The target is a bacterial BcpO-related WXXGXW repeat protein. Its binding site is a short, exposed strand with loops on either side, approached here by a nanobody.

Target sequence: MNPKRLHTALAGALLSLTLLSPAAEAARVVVKIGPPAARVEVRAGAPSPRHVWVGGYWRWDGRAHVWVAGGWQLPPRHRAVWVEGHWKKVRGGWTWVPGHWR

Starting nanobody: QVQLVESGGGLVQAGDSLRLSCAASGRTFRIGLMAWFRQAPGKEREFVAAILRSDGSTYYADSVRGRFTISKDNAKNTVNLRMNSLKSEDTAIYYCAAVEIGTTVDVYDPGDYDYWGQGTQVTVSS

Modelled complex:
Amino acid sequence: MNPKRLHTALAGALLSLTLLSPAAEAARVVVKIGPPAARVEVRAGAPSPRHVWVGGYWRWDGRAHVWVAGGWQLPPRHRAVWVEGHWKKVRGGWTWVPGHWR
Amino acid sequence: QVQLVESGGGLVQAGDSLRLSCAASGRTFRIGLMAWFRQAPGKEREFVAAILRSDGSTYYADSVRGRFTISKDNAKNTVNLRMNSLKSEDTAIYYCAAVEIGTTVDVYDPGDYDYWGQGTQVTVSS
Repeated sequence: MNPKRLHTALAGALLSLTLLSPAAEAARVVVKIGPPAARVEVRAGAPSPRHVWVGGYWRWDGRAHVWVAGGWQLPPRHRAVWVEGHWKKVRGGWTWVPGHWR
Repeated sequence: QVQLVESGGGLVQAGDSLRLSCAASGRTFRIGLMAWFRQAPGKEREFVAAILRSDGSTYYADSVRGRFTISKDNAKNTVNLRMNSLKSEDTAIYYCAAVEIGTTVDVYDPGDYDYWGQGTQVTVSS
């Protein structure tokens, strides 16, 4: 599978198709195949002191884990801290916990 | 375009410490990751430790975690490996290696490294 084209077009999450009530939670996606070892992104230093490295990660595209490259980003607020995403081992496999600004 | 020269190898006894140094010269601004590998007789070259020059993030093989420390001095274009609690299993030729900025690598795979030094022998007697 070539990671260049098809992976950027795919919706990565599979939602369980239940009829949602106002109180219902969205179904989480559990992937049976764990992520490969994280890759190391060999990068230059930040373009400015305010830039934060948002690391790359393995994304499940429904068929395989594909590498999503990281990048330097400016935080949305001057006090924002990037919390990296990670794959979490759960019952039945693995689930992706997305990164976020806090 | 980039040359890597290791130093600091030698003969030591088990339990001793040793410090290796790798000096980079040439177009060093291209280098973003520096690493140590080692090769014991009859074995394949194996990863030891690496450090990113951009932010100092470090990576270690499980067999050396807690005993070895990689560090950098960007002003001198050097990377050091402090090896504590040496064992006979640490006997090997130690190689410095480097990767250019702009790539994404499996840090454990010697095939992903762009530049290599000639190596320095470390021998740990029991």

All structures and binding effects below are inferred by computation, and none has been observed experimentally. Residues are numbered sequentially along each chain, not by an antibody scheme.

At the start, the binder's CDR3 runs alongside the target strand, with backbone hydrogen bonds from Gly102 and Thr103 to target Val42 and from Val105 to target Val40. Binder Leu33, Leu52, Tyr59, Val99 and Val107 gather around these two valines, and binder Asp55 forms a salt bridge with target Arg43. Each step mutates the parent sequence, meaning the best design so far.

## Step 1: S54L

With S54L, the binder is expected to bind about as tightly as before. In CDR2, Ser54 rests against target Arg43. Leucine also reaches target Ala44 and Gly45, and the backbone of binder Gly102 gains a hydrogen bond to target His7. The added contacts bring no evident benefit, so serine stays.

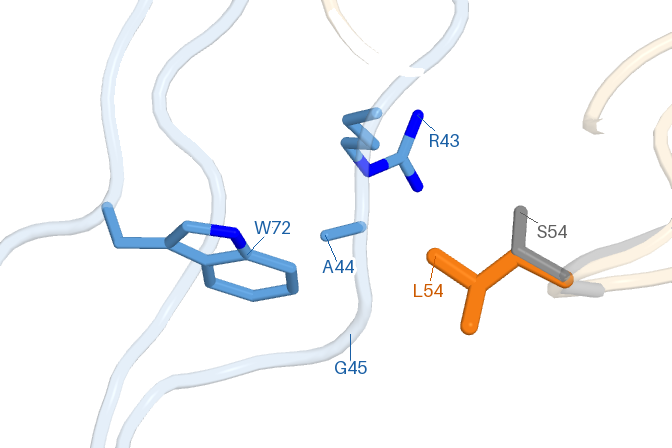
S54L near target Arg43, Ala44 and Gly45, with the old side chain gray, the new one orange and target residues blue. Here and below, any dashes link polar atoms that lie close in one sampled model; the description keeps to bonds found in a majority of the models.

## Step 2: G32L, S54Y, Y59P

The variant assessed here carries G32L, S54Y and Y59P, and its predicted binding is far weaker than that of the parent sequence. No reliable complex emerges. Two small binder residues beside target Val42 and Arg43 become bulky, while proline removes the ring that lay against target Val40. Any of these could be responsible, and all are dropped.

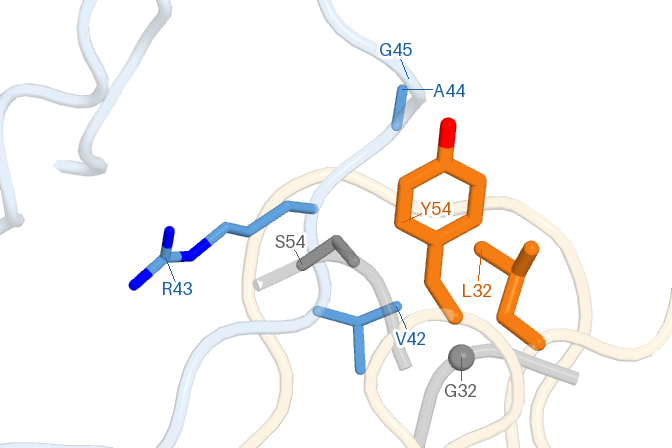
S54Y and G32L beside target Val42, Arg43, Ala44 and Gly45.

## Step 3: G32R, I101L, V107E

Prediction places G32R with I101L and V107E far below the parent sequence. The binder cannot be placed with confidence. Previously its Gly32 grazed target Val42, Ile101 met target Arg43 and Ala44, and Val107 covered target Val40. Putting charges beside both target valines is a plausible cost, though no mutation is isolated.

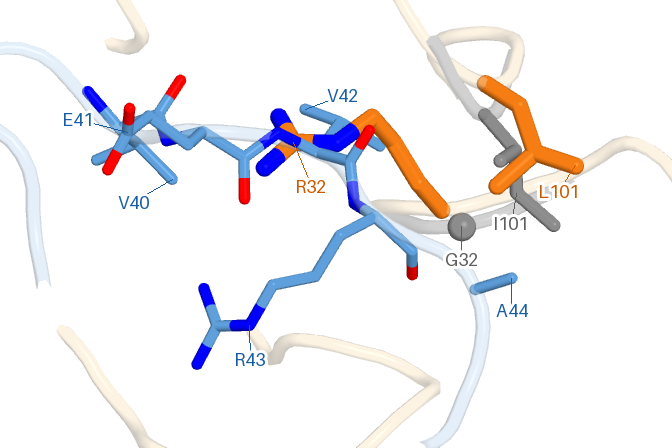
G32R and I101L overlaid on the earlier pose, along target Val40 to Ala44.

## Step 4: D55I

Relative to the parent sequence, D55I weakens the modelled association. The binder's aspartate pairs with the positive charge of target Arg43, whereas isoleucine is uncharged and scarcely reaches it. The lost salt bridge is the likely explanation, and Asp55 is retained.

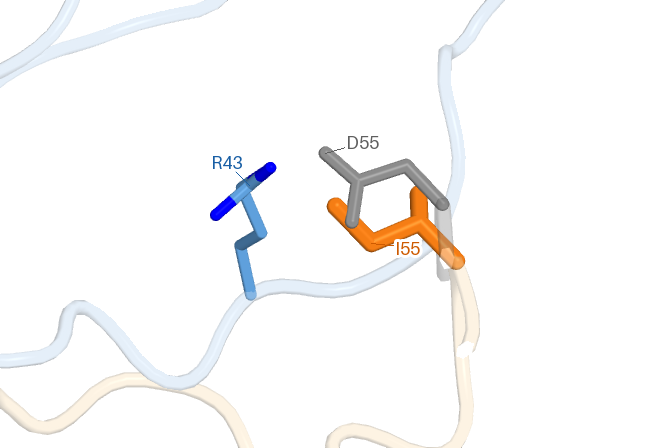
D55I next to target Arg43.

## Step 5: L33E, Y59L, D112E

After L33E, Y59L and D112E, the binder is predicted to hold the target far more loosely, and its position becomes uncertain. Glutamate replaces a leucine that sat against target Val42, the side chain over target Val40 shrinks, and an acid at the fringe of target Arg39 lengthens. Burying a charge against valine may be costly, but the three effects cannot be separated.

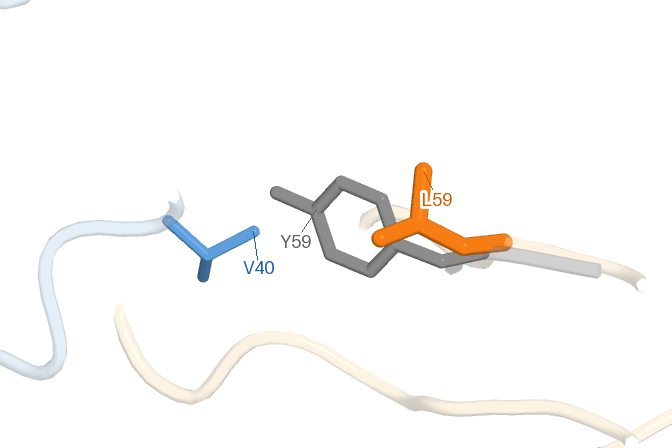
Y59L overlaid on the earlier pose, near target Val40.

## Step 6: L52T, T103F, V105L

Versus the parent sequence, the combination of L52T, T103F and V105L is computed to bind worse. Binder Leu52 covered both target valines, but threonine only brushes Val40. Leu105 leans on target Val40 where Val105 leaned on Val42, Phe103 adds contact with target Arg5, and binder Ile101 leaves target Arg43. Positions 103 and 105 keep their backbone hydrogen bonds, so poorer side-chain packing may explain the loss.

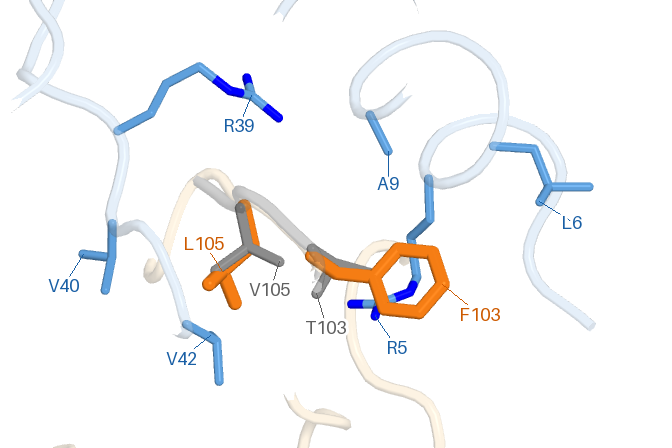
T103F and V105L with target Arg5, Arg39, Val40 and Val42.

## Step 7: D55F

With D55F, the binder is expected to bind less tightly. Phenylalanine lies against target Arg43 and Trp72 but cannot form the aspartate's salt bridge. Two different hydrophobic replacements now fall short, which suggests that charge matters more here than contact area.

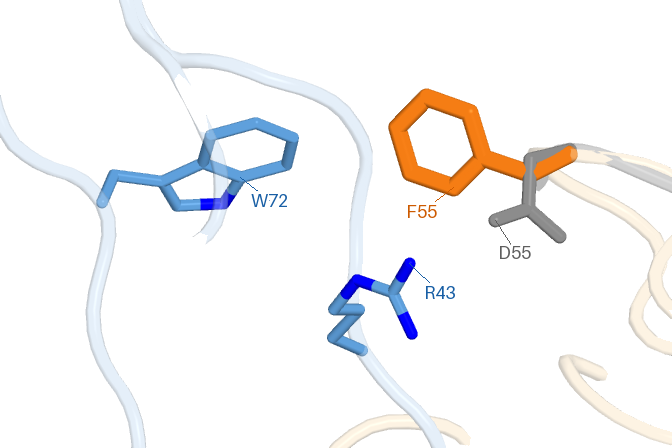
D55F with target Arg43 and Trp72.

## Step 8: V99K

The V99K variant is predicted to bind more weakly than the parent sequence. Lysine still contacts target Val42, as valine did. Elsewhere, binder Thr104 gains a hydrogen bond to target Arg39 and Val105 meets target Val40, while Ile101 loses target Arg43. The contacts give no clear explanation, though a charged side chain may suit this nonpolar patch poorly.

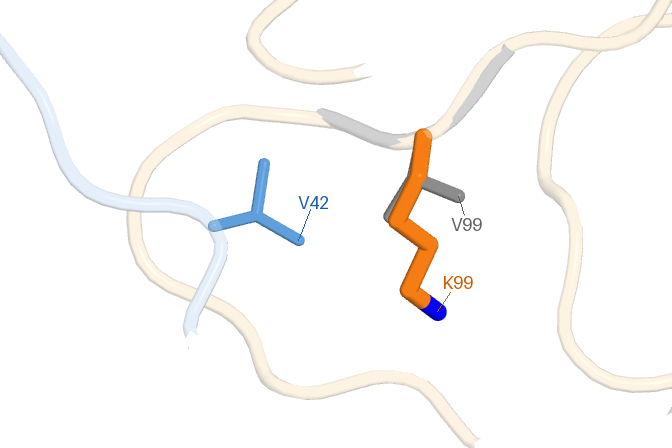
V99K beside target Val42.

## Step 9: T104S

Modelling places T104S above the parent sequence. Binder Thr104 sits among target Arg39, Glu41 and Trp67. Serine keeps all three neighbors, adds a hydrogen bond to Trp67, and bonds to Arg39 through its own backbone. Removing the methyl group probably lets the residue settle into a snug space. T104S is carried forward.

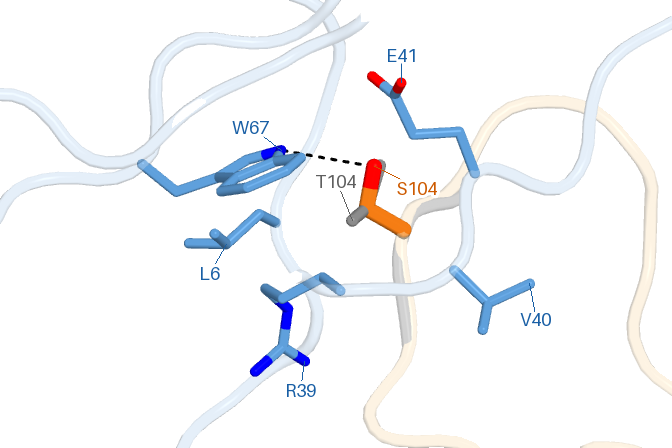
T104S among target Arg39, Glu41 and Trp67.

## Step 10: I101L

Relative to the new parent sequence, I101L leaves the predicted association essentially unchanged. Isoleucine touches target Arg43 and Ala44, leucine touches only Arg43, and binder Leu52 picks up contact with target Val42. Either isomer seems to fit, and Ile101 remains.

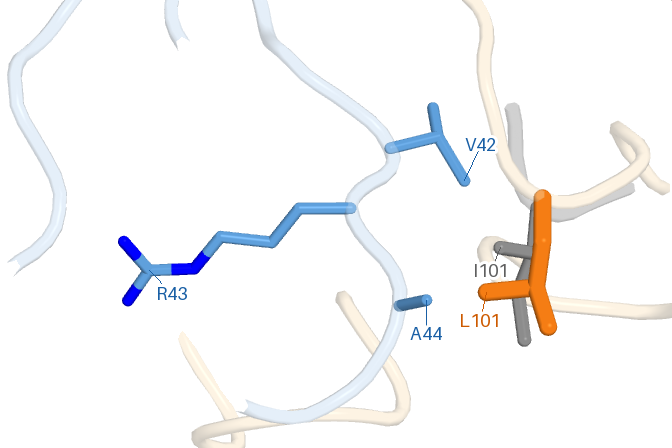
I101L near target Val42, Arg43 and Ala44.

## Step 11: L52R

After L52R, the binder is expected to hold the target more tightly. Leucine rested on target Val40, while arginine hydrogen bonds to the backbone of target Glu41 and lies against target Arg43. Binder Ser54 also gains a hydrogen bond to the Arg43 backbone and contact with target Ala44. These gains apparently outweigh the closeness of two positive charges, perhaps helped by nearby binder Asp55. L52R joins the parent sequence.

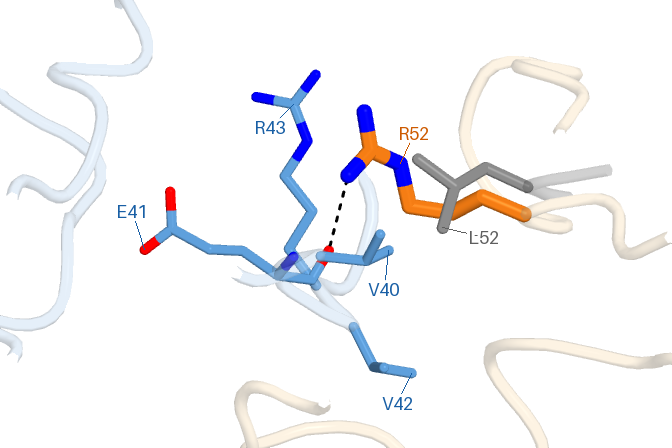
L52R along target Val40, Glu41, Val42 and Arg43.

## Step 12: I101L with Arg52 present

Versus this parent sequence, I101L is computed to bind about equally well. Both side chains now rest on target Ala44. The position again appears indifferent to where the side chain branches, and isoleucine is kept.

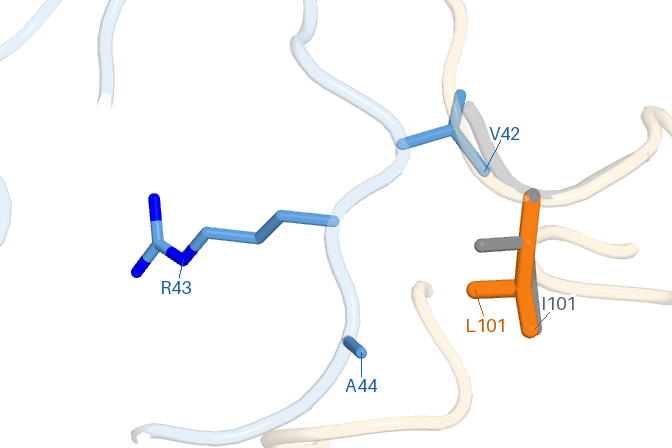
I101L near target Val42, Arg43 and Ala44.

## Step 13: V105T

With V105T, the binder is expected to bind far less tightly, and no dependable pose is found. Binder Val105 pairs its backbone with target Val40 and presses its side chain against target Val42. Threonine has nearly the same shape but trades a methyl for a hydroxyl, so the position most likely needs a nonpolar surface. Valine stays.

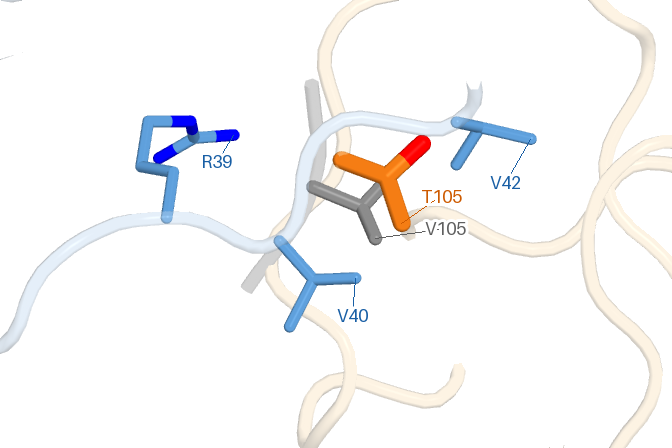
V105T overlaid on the earlier pose, with target Arg39, Val40 and Val42.

## Step 14: S104N

For the S104N variant, predicted binding is far weaker than that of the parent sequence. The binder shifts, and position 104 leaves target Arg39, Glu41 and Trp67 to contact target Val30 and hydrogen bond to the backbone of target Arg91. Since serine also outperforms threonine, the original space probably favors a very small polar side chain. Ser104 is retained.

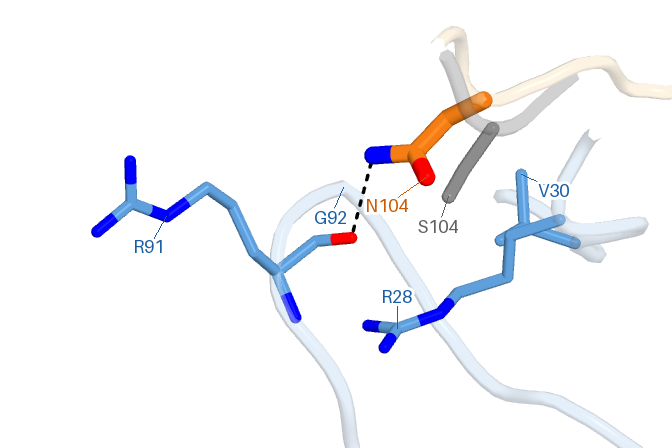
S104N with target Arg28, Val30, Arg91 and Gly92.

## Step 15: E100F

Prediction puts E100F level with the parent sequence. Glutamate and phenylalanine alike make only glancing contact with target Val42, which may be why so large a chemical change matters so little. The parent sequence is unchanged.

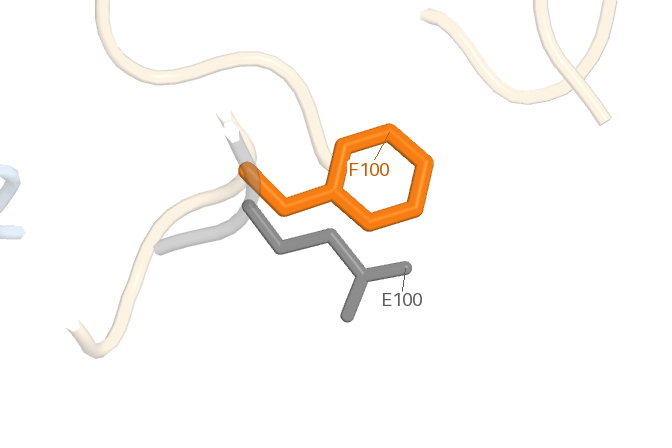
E100F, with no target residue close enough to be drawn.

## Step 16: E100F, D106Y, V107P

Relative to the parent sequence, E100F with D106Y and V107P strengthens the modelled association. Binder Phe100 remains peripheral. Asp106 hardly reached target Arg39, but tyrosine lies against target Ala37 and Arg39 and hydrogen bonds to the Ala37 backbone. Pro107 preserves valine's contact with target Val40 and may stiffen the loop. Binder Ser104 trades its hydrogen bond to target Trp67 for another to Arg39.

Because E100F alone is neutral, the gain probably comes from position 106, position 107 or both. All three mutations are carried forward.

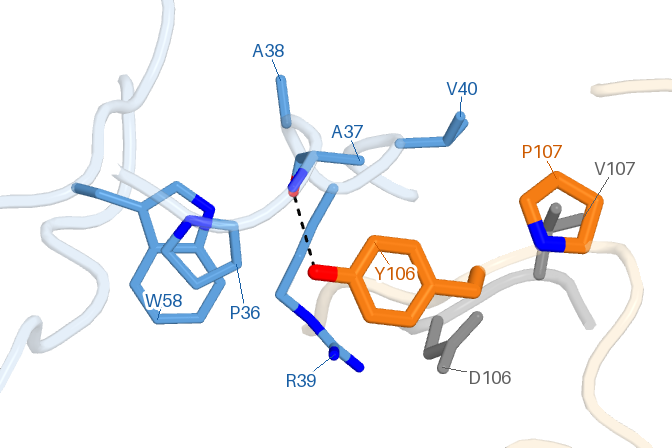
D106Y and V107P with target Ala37, Arg39, Val40 and Trp58.

## Step 17: G102A

After G102A, the binder is predicted to hold the target far more loosely, with no credible placement. Binder Gly102 makes a backbone hydrogen bond to target Val42. Even one added methyl may crowd the strand or disfavor a backbone conformation open to glycine, so Gly102 stays.

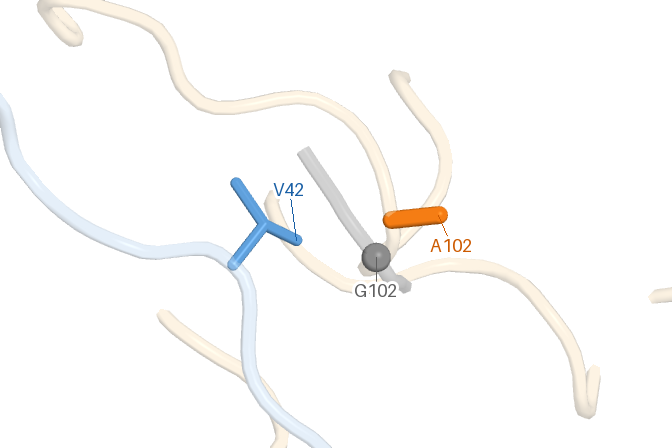
G102A overlaid on the earlier pose, beside target Val42.

## The resulting design

The best design carries L52R, E100F, T104S, D106Y and V107P. It is predicted to bind far better than the starting nanobody, although its interface is modelled with only moderate confidence.

Final sequence: QVQLVESGGGLVQAGDSLRLSCAASGRTFRIGLMAWFRQAPGKEREFVAAIRRSDGSTYYADSVRGRFTISKDNAKNTVNLRMNSLKSEDTAIYYCAAVFIGTSVYPYDPGDYDYWGQGTQVTVSS

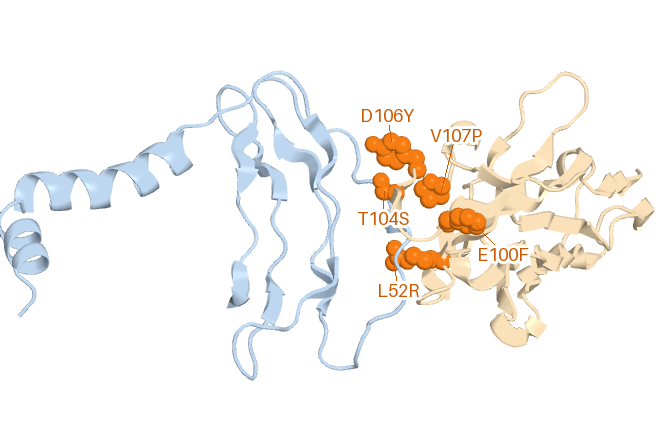
The final complex, with the target pale blue, the binder pale orange and side chains that differ from the start as orange spheres.

## What the target wants

The predictions favor a CDR3 that pairs its backbone with target Val40 and Val42 through binder positions 102, 103 and 105. They prefer glycine at 102, a small polar serine at 104 and a nonpolar valine at 105. Binder Leu33, Tyr59, Val99 and Pro107 complete the cover over the target valines, though only Val99 among them is tested alone.

Around this core, the predictions favor polar anchors. Binder Asp55 pairs with target Arg43, and Arg52 reaches the backbone of target Glu41. In the final model, Tyr106 bonds to the backbone of target Ala37 and Asp112 forms a salt bridge with target Arg39. Binder positions 54, 100 and 101 tolerate the single substitutions tried.

The changes to avoid are enlarging binder residue 102 or 104, replacing Asp55 with a hydrophobic residue, and putting a polar or charged side chain at 99 or 105, against target Val42.